# Mutating a nanobody against a Streptomyces RidA family protein

The target is a RidA family protein from Streptomyces.

Target sequence: MTAEVRKVVTGAPWEDQFGYSRAVRLPNGLVLVSGCTSVVGGQIAGGGPYEQAMNSFNVAFGALKQLDMGPEHVVRTRMYITHARDVDEVGRAHKELFDSVRPAASMIIVSGFVDPSLVVEVEVEAFRGDAA

Starting nanobody, the first template: QVQLVESGGGLVQVGGSLRLSCVVSGSVSFGGIIGWYRQAPGKRREMVADIYYNGYPEYAGSVKGRFTISRDNAKKTSYLQMNNVKPEDTGVYYCRLLWGGSYWGQGTQVTVSS

Here is the predicted structure of the unmutated complex.
């Protein structure tokens, strides 16, 4: 039997309704963070693409913190945006947060999100080997 | 080069108030989570409060209702307002920024006296 998988749950209604976790840490130190948007504390924190990217990554950082991880352990980011013109603002937020880390990254244009006021969603994968 | 400098620590009477500040400087956007941790002698460092970029706060249960965290993104500063302090609030208070890494300040001593 392998060591236990650790999970982060926030109590958001969709976690129970659709059967998912905010983040999952595998025994080998891999962490997968579910898609994050500018929904912070259960409320849409508005703003433009830069602000939504910052808020979305902050949600991911909060999950990583609970799993004994930080931004320095991020190895993969995916940024989903609804408008191609927003690439520079979202890219600037990413550079500000990750320039010292330089994860593998993707920026992908999608048709939309569940709430039309959202223009950015991010996914984060992190890795940290065994730590004391 | 990210630097966090705490200030505002000192001696405070039980039931009193104290305001801590953390100024962040260097090559930093201040876009991450900033928070406050504390360490009493002989104990592990514990989270006191965190505040997200958009201003959403989280608190340890032991300080909820008594402490208020805030941030001024333009000044790259976080504040911890400590009200109705108790002897168990004594310790060294550290600010922490989760940004392009995990960064800590040097700490400021808070001592609650009867």
């Amino acid at each position: 039997m392998t060591a236990e998988v650790r999970k982060v749950v926030t109590g958001a209604p969709w976690e129970d309704q659709f059967g998912y976790s905010r983040a999952v840490r595998l025994p080998n130190g891999l962490v997968l963070v579910s898609g994050c948007t500018s929904v912070v504390g259960g409320q849409i924190a508005g703003g433009g693409p830069y602000e939504q990217a910052m808020n979305s990554f902050n949600v991911a950082f909060g999950a990583l913190k609970q799993l004994d991880m930080g931004p320095e352990h991020v190895v993969r980011t995916r940024m989903y945006i609804t408008h191609a013109r927003d690439v520079d603002e979202v890219g600037r937020a990413h550079k500000e947060l990750f320039d010292s880390v330089r994860p593998a990254a993707s920026m992908i244009i999608v048709s939309g999100f569940v709430d039309p006021s959202l223009v950015v969603e991010v996914e984060v994968e992190a890795f940290r080997g065994d730590a004391a | 080069q990210v630097q966090l400098v705490e200030s505002g620590g000192g001696l405070v009477q039980v039931g009193g108030s104290l305001r801590l500040s953390c100024v962040v400087s260097g090559s930093v956007s201040f876009g991450g989570i900033i928070g406050w941790y504390r360490q009493a002698p002989g104990k592990r460092r514990e989270m006191v409060a965190d505040i997200y970029y958009n201003g959403y706060p989280e608190y340890a249960g032991s300080v909820k209702g008594r402490f208020t965290i805030s941030r001024d993104n333009a000044k790259k500063t976080s504040y911890l307002q400590m009200n109705n302090v108790k002897p168990e609030d004594t310790g060294v208070y550290y600010c922490r920024l989760l940004w392009g890494g995990s960064y800590w300040g040097q700490g400021t001593q808070v001592t609650v006296s009867s």

All structures and effects on binding described here are computed predictions, not measurements.

1. S29N puts an amide in CDR1, where the binder's Ser29 rests against target Glu96. The binder with S29N is predicted to underperform the template. Asn29 keeps the contact and adds a hydrogen bond to Glu96, while CDR2 gains packing against target Asn55 and Val59. These contacts do not explain the loss, and the mutation is dropped.

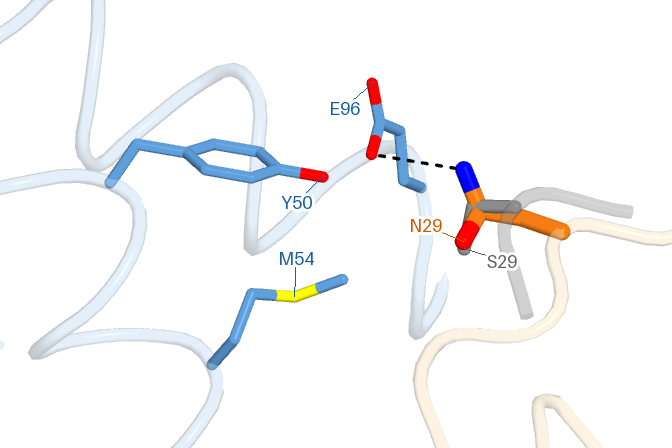
S29N, with the old side chain in gray, the new one in orange, and target Tyr50, Met54 and Glu96 in blue. The close-ups each come from a single predicted structure, whose polar contacts are dashed; the text counts only contacts that most of the models share.

2. G32N/Y56D changes the binder's Gly32, which grazes target Asn58 and Leu97, and its Tyr56, which lies against target loop residues Val40 and Gly41. Relative to the template, predicted binding deteriorates sharply. The variant has no reliable placement on the target. Crowding at position 32 or loss of aromatic packing at 56 could be responsible, but the pair does not separate the two.

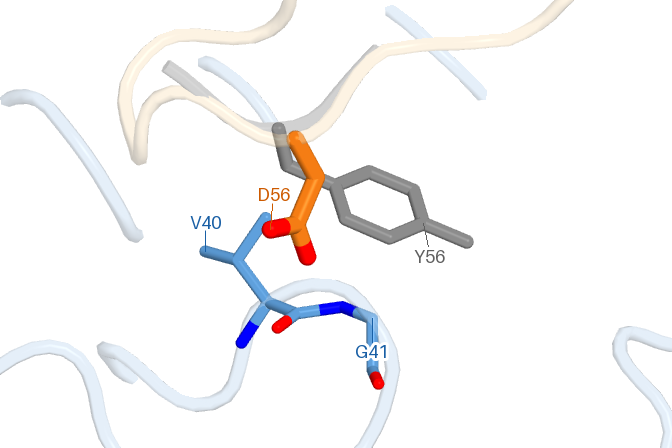
Y56D near target Val40 and Gly41, with the variant laid onto the template's pose.

3. G31K/Y52D introduces opposite charges. The binder's Gly31 hydrogen-bonds through its backbone to target Asn58, and its Tyr52 contacts target Val40 and Asn58. Modelled engagement of the target wanes greatly, and no dependable complex emerges. Both charges would lie near uncharged partners, where shedding water may be costly, though neither mutation can be blamed individually.

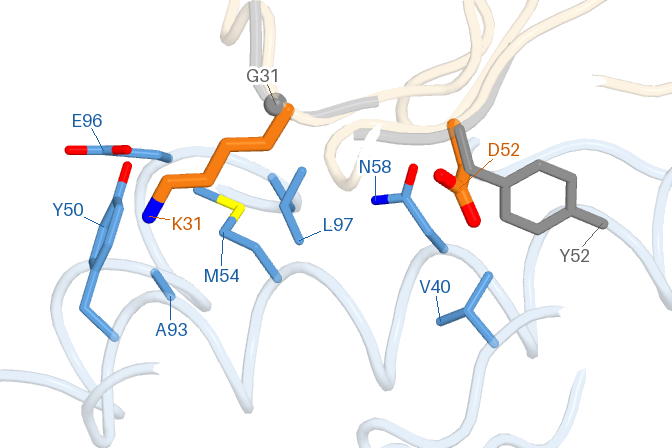
G31K/Y52D overlaid on the template's pose, with target residues including Val40, Met54 and Asn58.

4. N54P/Y56F alters CDR2, where Asn54 meets target Val40 and Ala45, and Tyr56 meets target Val40 and Gly41. The computed result for binding is a large loss relative to the template. The binder's position becomes uncertain. Proline may distort the loop, or the tyrosine hydroxyl may matter more than its contacts suggest.

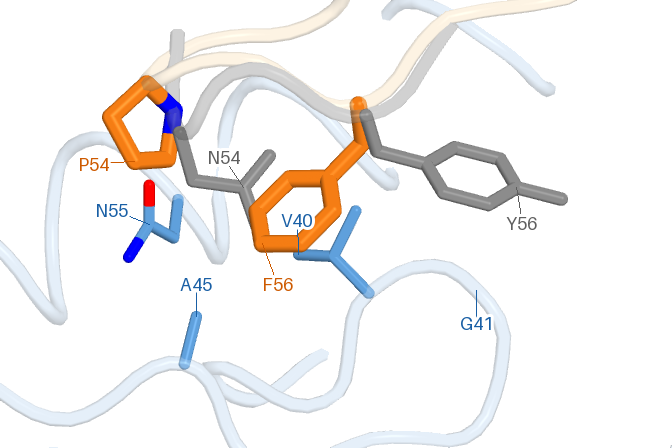
N54P/Y56F overlaid on the template's pose, beside target Val40, Gly41, Ala45 and Asn55.

5. G101R places a long, positive side chain in CDR3, where Gly101 only brushes target Pro71 and Glu72. With this mutation, predicted affinity falls steeply. No convincing arrangement of the complex results, so contacts cannot explain the fall. The loop, in its present sequence, may depend on glycine's flexibility.

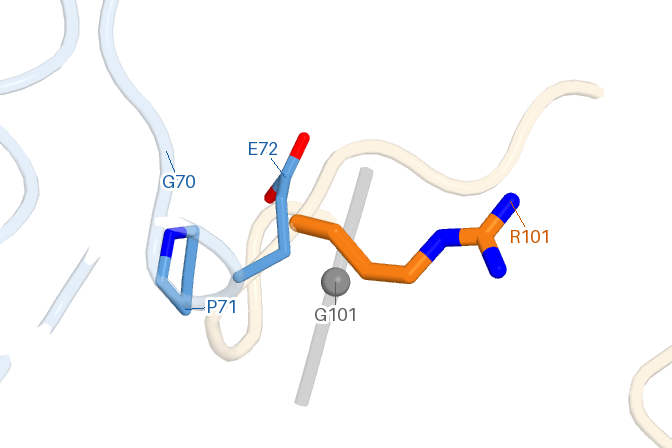
G101R overlaid on the template's pose, near target Gly70, Pro71 and Glu72.

6. S29D puts a carboxylate in place of the binder serine that leans on target Glu96. The variant's affinity is estimated to be far lower than the template's. It cannot be placed with confidence, plausibly because the two acidic side chains repel each other. The starting design remains the template.

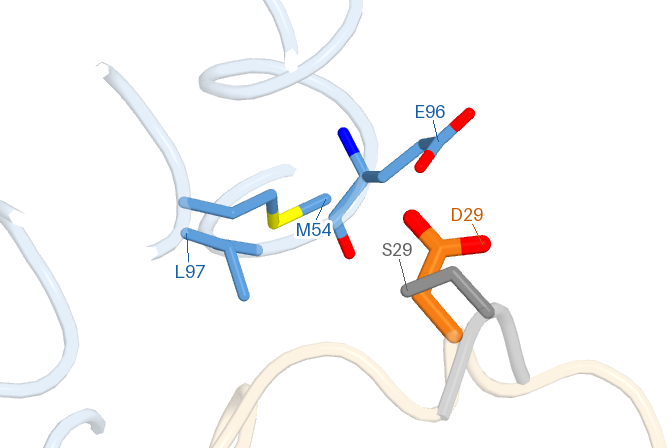
S29D overlaid on the template's pose, near target Met54, Glu96 and Leu97.

7. V28S/G100S adds a serine to each of CDR1 and CDR3. The binder's Val28 has no steady target contact, while its Gly100 backbone hydrogen-bonds to target Ser100. The binder with both mutations is predicted to outbind the template. Its Ser28 skims target Glu96, and its Ser100 now bonds through the side chain to target Ser100. That hydroxyl is a plausible source of the gain, but neither mutation is tested alone. Both enter the template.

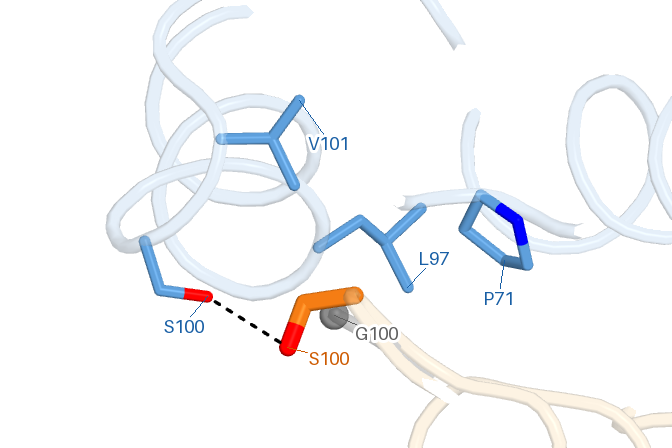
G100S with target Pro71, Leu97, Ser100 and Val101.

8. G32S gives a small side chain to the binder's Gly32, which lightly touches target Asn58 and Leu97. Against the new template, computed binding deteriorates severely, and the complex is no longer well defined. Since even serine is disfavored, this position probably has little room or needs a backbone shape that glycine adopts most easily.

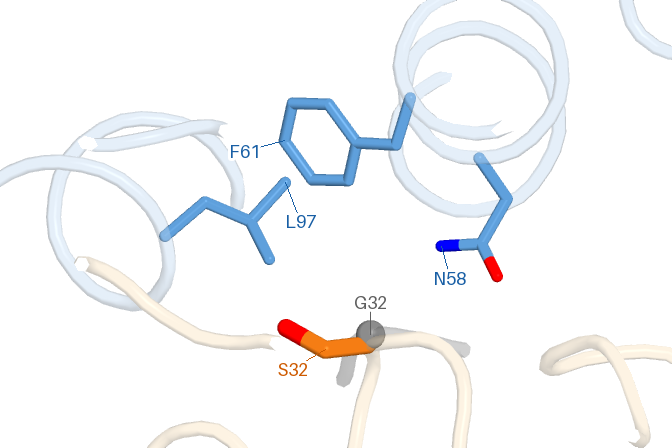
G32S with target Asn58, Phe61 and Leu97.

9. S100T adds a methyl group to the binder's Ser100, whose side chain hydrogen-bonds to target Ser100. Predicted engagement wanes markedly. Thr100 presses against target Leu97 and bonds to target Ser100 through its backbone instead. The branched side chain may keep the hydroxyl from its preferred orientation, at a cost the added packing does not repay. Serine stays.

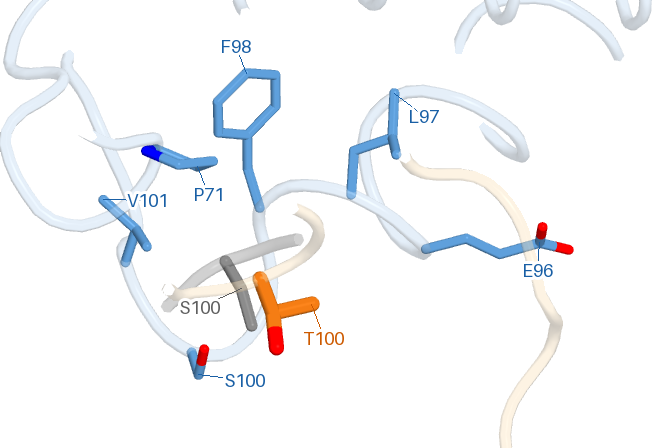
S100T among target residues including Glu96, Leu97 and Ser100.

10. N54S shortens the CDR2 residue that sits against target Val40 and Ala45. The modelled result for binding is a gain over the template. Ser54 gives up that packing and forms a backbone hydrogen bond to target Asn55, suggesting that a smaller side chain lets the loop settle against the target helix. N54S is carried forward.

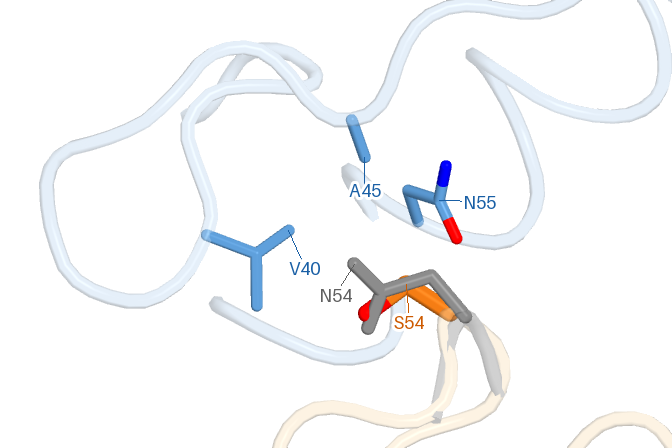
N54S with target Val40, Ala45 and Asn55.

11. S54F puts an aromatic ring on that same binder residue, whose backbone bonds to target Asn55. With this mutation, expected affinity falls a long way, and no trustworthy pose remains. Although the target offers nonpolar Val40 and Ala45 nearby, the ring is probably too bulky for the space. The template keeps Ser54.

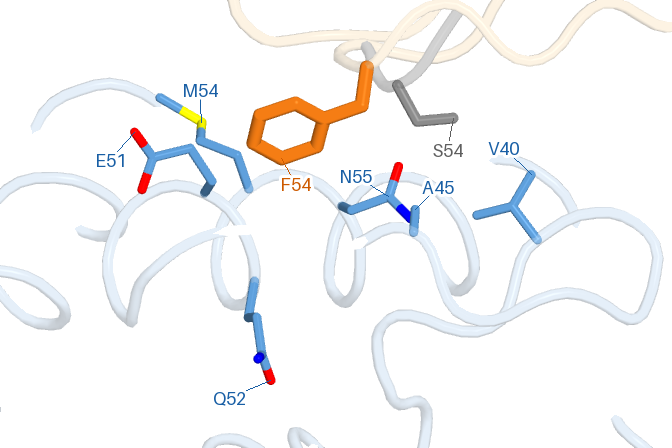
S54F among target residues including Val40, Ala45, Glu51 and Asn55.

12. G101R returns, now on a template carrying V28S/N54S/G100S, in which the binder's Gly101 just reaches target Glu72. The variant's affinity is estimated to be close to the template's. Arg101 makes only glancing contact with Glu72 and forms no salt bridge, so it appears to add little, and glycine stays. The contrast with trial 5 suggests that a mutation's cost depends on the rest of the binder.

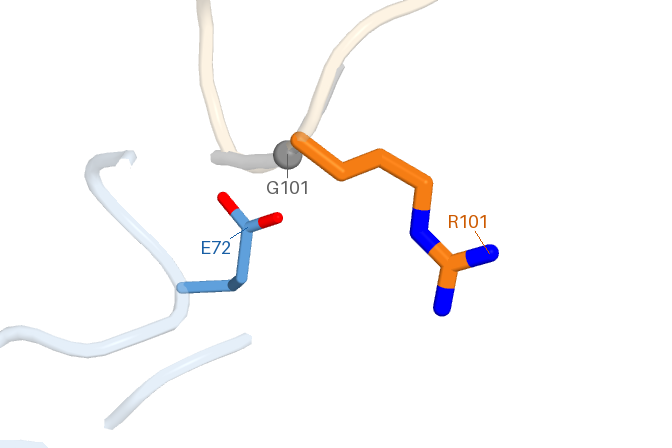
G101R beside target Glu72.

13. W99S removes a large CDR3 ring. The binder's Trp99 lies against target Glu96 and Leu97 and hydrogen-bonds to the Glu96 backbone. The binder with W99S is predicted to outbind the template. Ser99 itself hardly contacts target Pro71 and Leu97, but its neighbors gain hydrogen bonds. The binder's Ser100 backbone bonds to the backbone of target Leu97 and to target Ser100, and its Ser102 backbone bonds to target Glu72. Removing bulk probably lets the loop fit more closely. W99S joins the template.

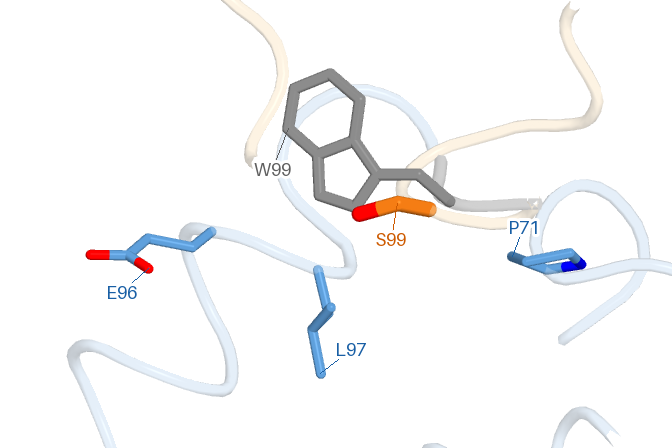
W99S with target Pro71, Glu96 and Leu97.

14. S29E places a longer, acidic side chain where the binder's Ser29 contacts target Glu96. Relative to the template, predicted binding deteriorates. Glu29 scarcely meets Glu96, and the binder's Ser102 loses its hydrogen bonds to target Glu72. As with aspartate, charge repulsion is a likely cause, here perhaps shifting the binder enough to disturb CDR3.

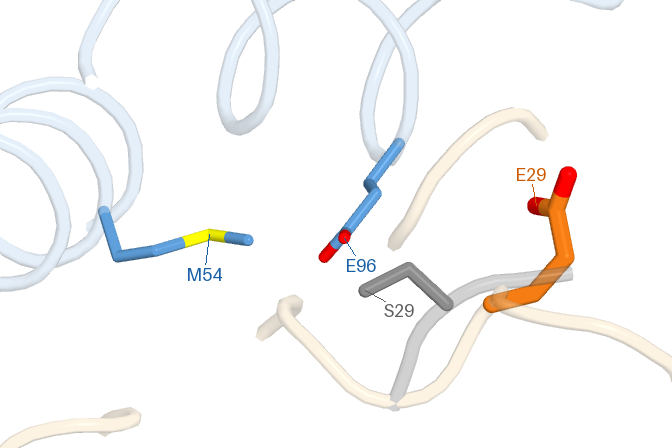
S29E with target Met54 and Glu96.

15. S29T keeps the hydroxyl of the binder's Ser29 and adds a methyl group next to target Glu96. Modelled engagement persists essentially unchanged. Thr29 preserves the packing, although the binder loses the side-chain hydrogen bonds from its Ser100 to the target Glu96 backbone and from its Ser102 to target Glu72. A small, neutral hydroxyl residue seems to suit position 29, and the template retains serine.

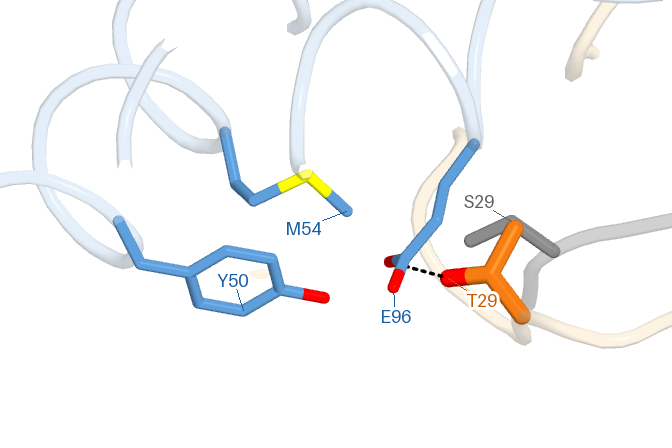
S29T with target Tyr50, Met54 and Glu96.

16. D50Y replaces the CDR2 aspartate that forms a salt bridge with target Lys65. The predicted result for binding is a large loss relative to the template. Tyr50 lies against Lys65, and the binder's Ser54 gains contact with target Val40. However, CDR3 loses its packing against target Pro71, along with hydrogen bonds to target Glu96 and Glu72. Aromatic packing apparently cannot replace the charge pair, and the ring may displace the neighboring loop. Asp50 stays.

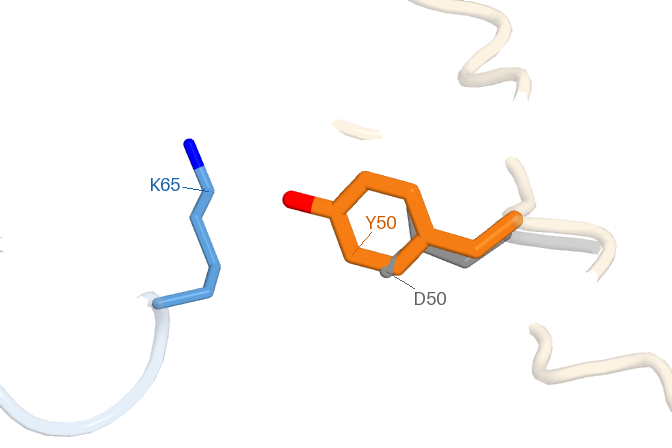
D50Y beside target Lys65.

The best design is the template established in trial 13, V28S/N54S/W99S/G100S. It is predicted to bind far better than the starting nanobody, with a confidently modelled interface.

Final sequence: QVQLVESGGGLVQVGGSLRLSCVVSGSSSFGGIIGWYRQAPGKRREMVADIYYSGYPEYAGSVKGRFTISRDNAKKTSYLQMNNVKPEDTGVYYCRLLSSGSYWGQGTQVTVSS

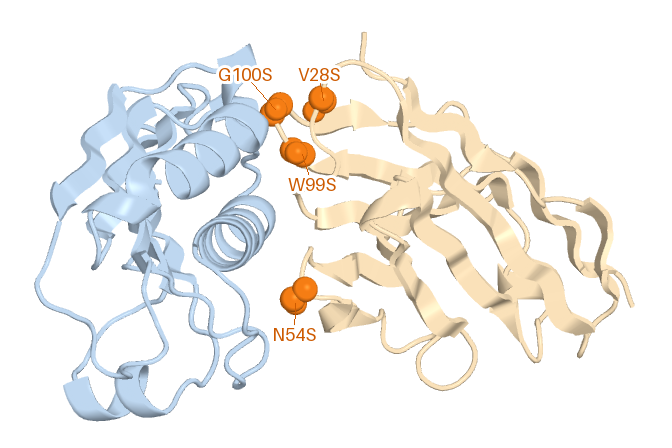
The final complex, with the target in pale blue, the binder in pale orange and the side chains that differ from the start as orange spheres.

Against this largely helical site, the predictions favor a binder that keeps an acidic Asp50 opposite target Lys65. Aromatic and aliphatic side chains supply the packing: binder Tyr52 and Tyr56 at the target's Val40 loop, Tyr53 on target Met54, Ile33 on target Asn58 and Phe61, and Leu98 on target Lys65 and Pro71. None of these packing residues is mutated alone, so their individual weight is uncertain. Target Asn58 also holds the backbone of binder Gly31, Ile33 and Tyr53 through hydrogen bonds.

Elsewhere, the predictions favor small binder residues: glycine at 32, serine or threonine at 29, and serine at 54, 99 and 100 (the last introduced together with Ser28). Ser54 and Ser99 are not prominent contacts in the final complex and may help mainly by leaving room. The binder's Ser100 hydrogen-bonds to target Glu96, Leu97 and Ser100, and its Ser102 to target Glu72. The changes to avoid are an acid or asparagine at 29, a side chain at 32, an aromatic ring at 50 or 54, and branching at 100, while arginine at 101 is at best neutral for predicted binding.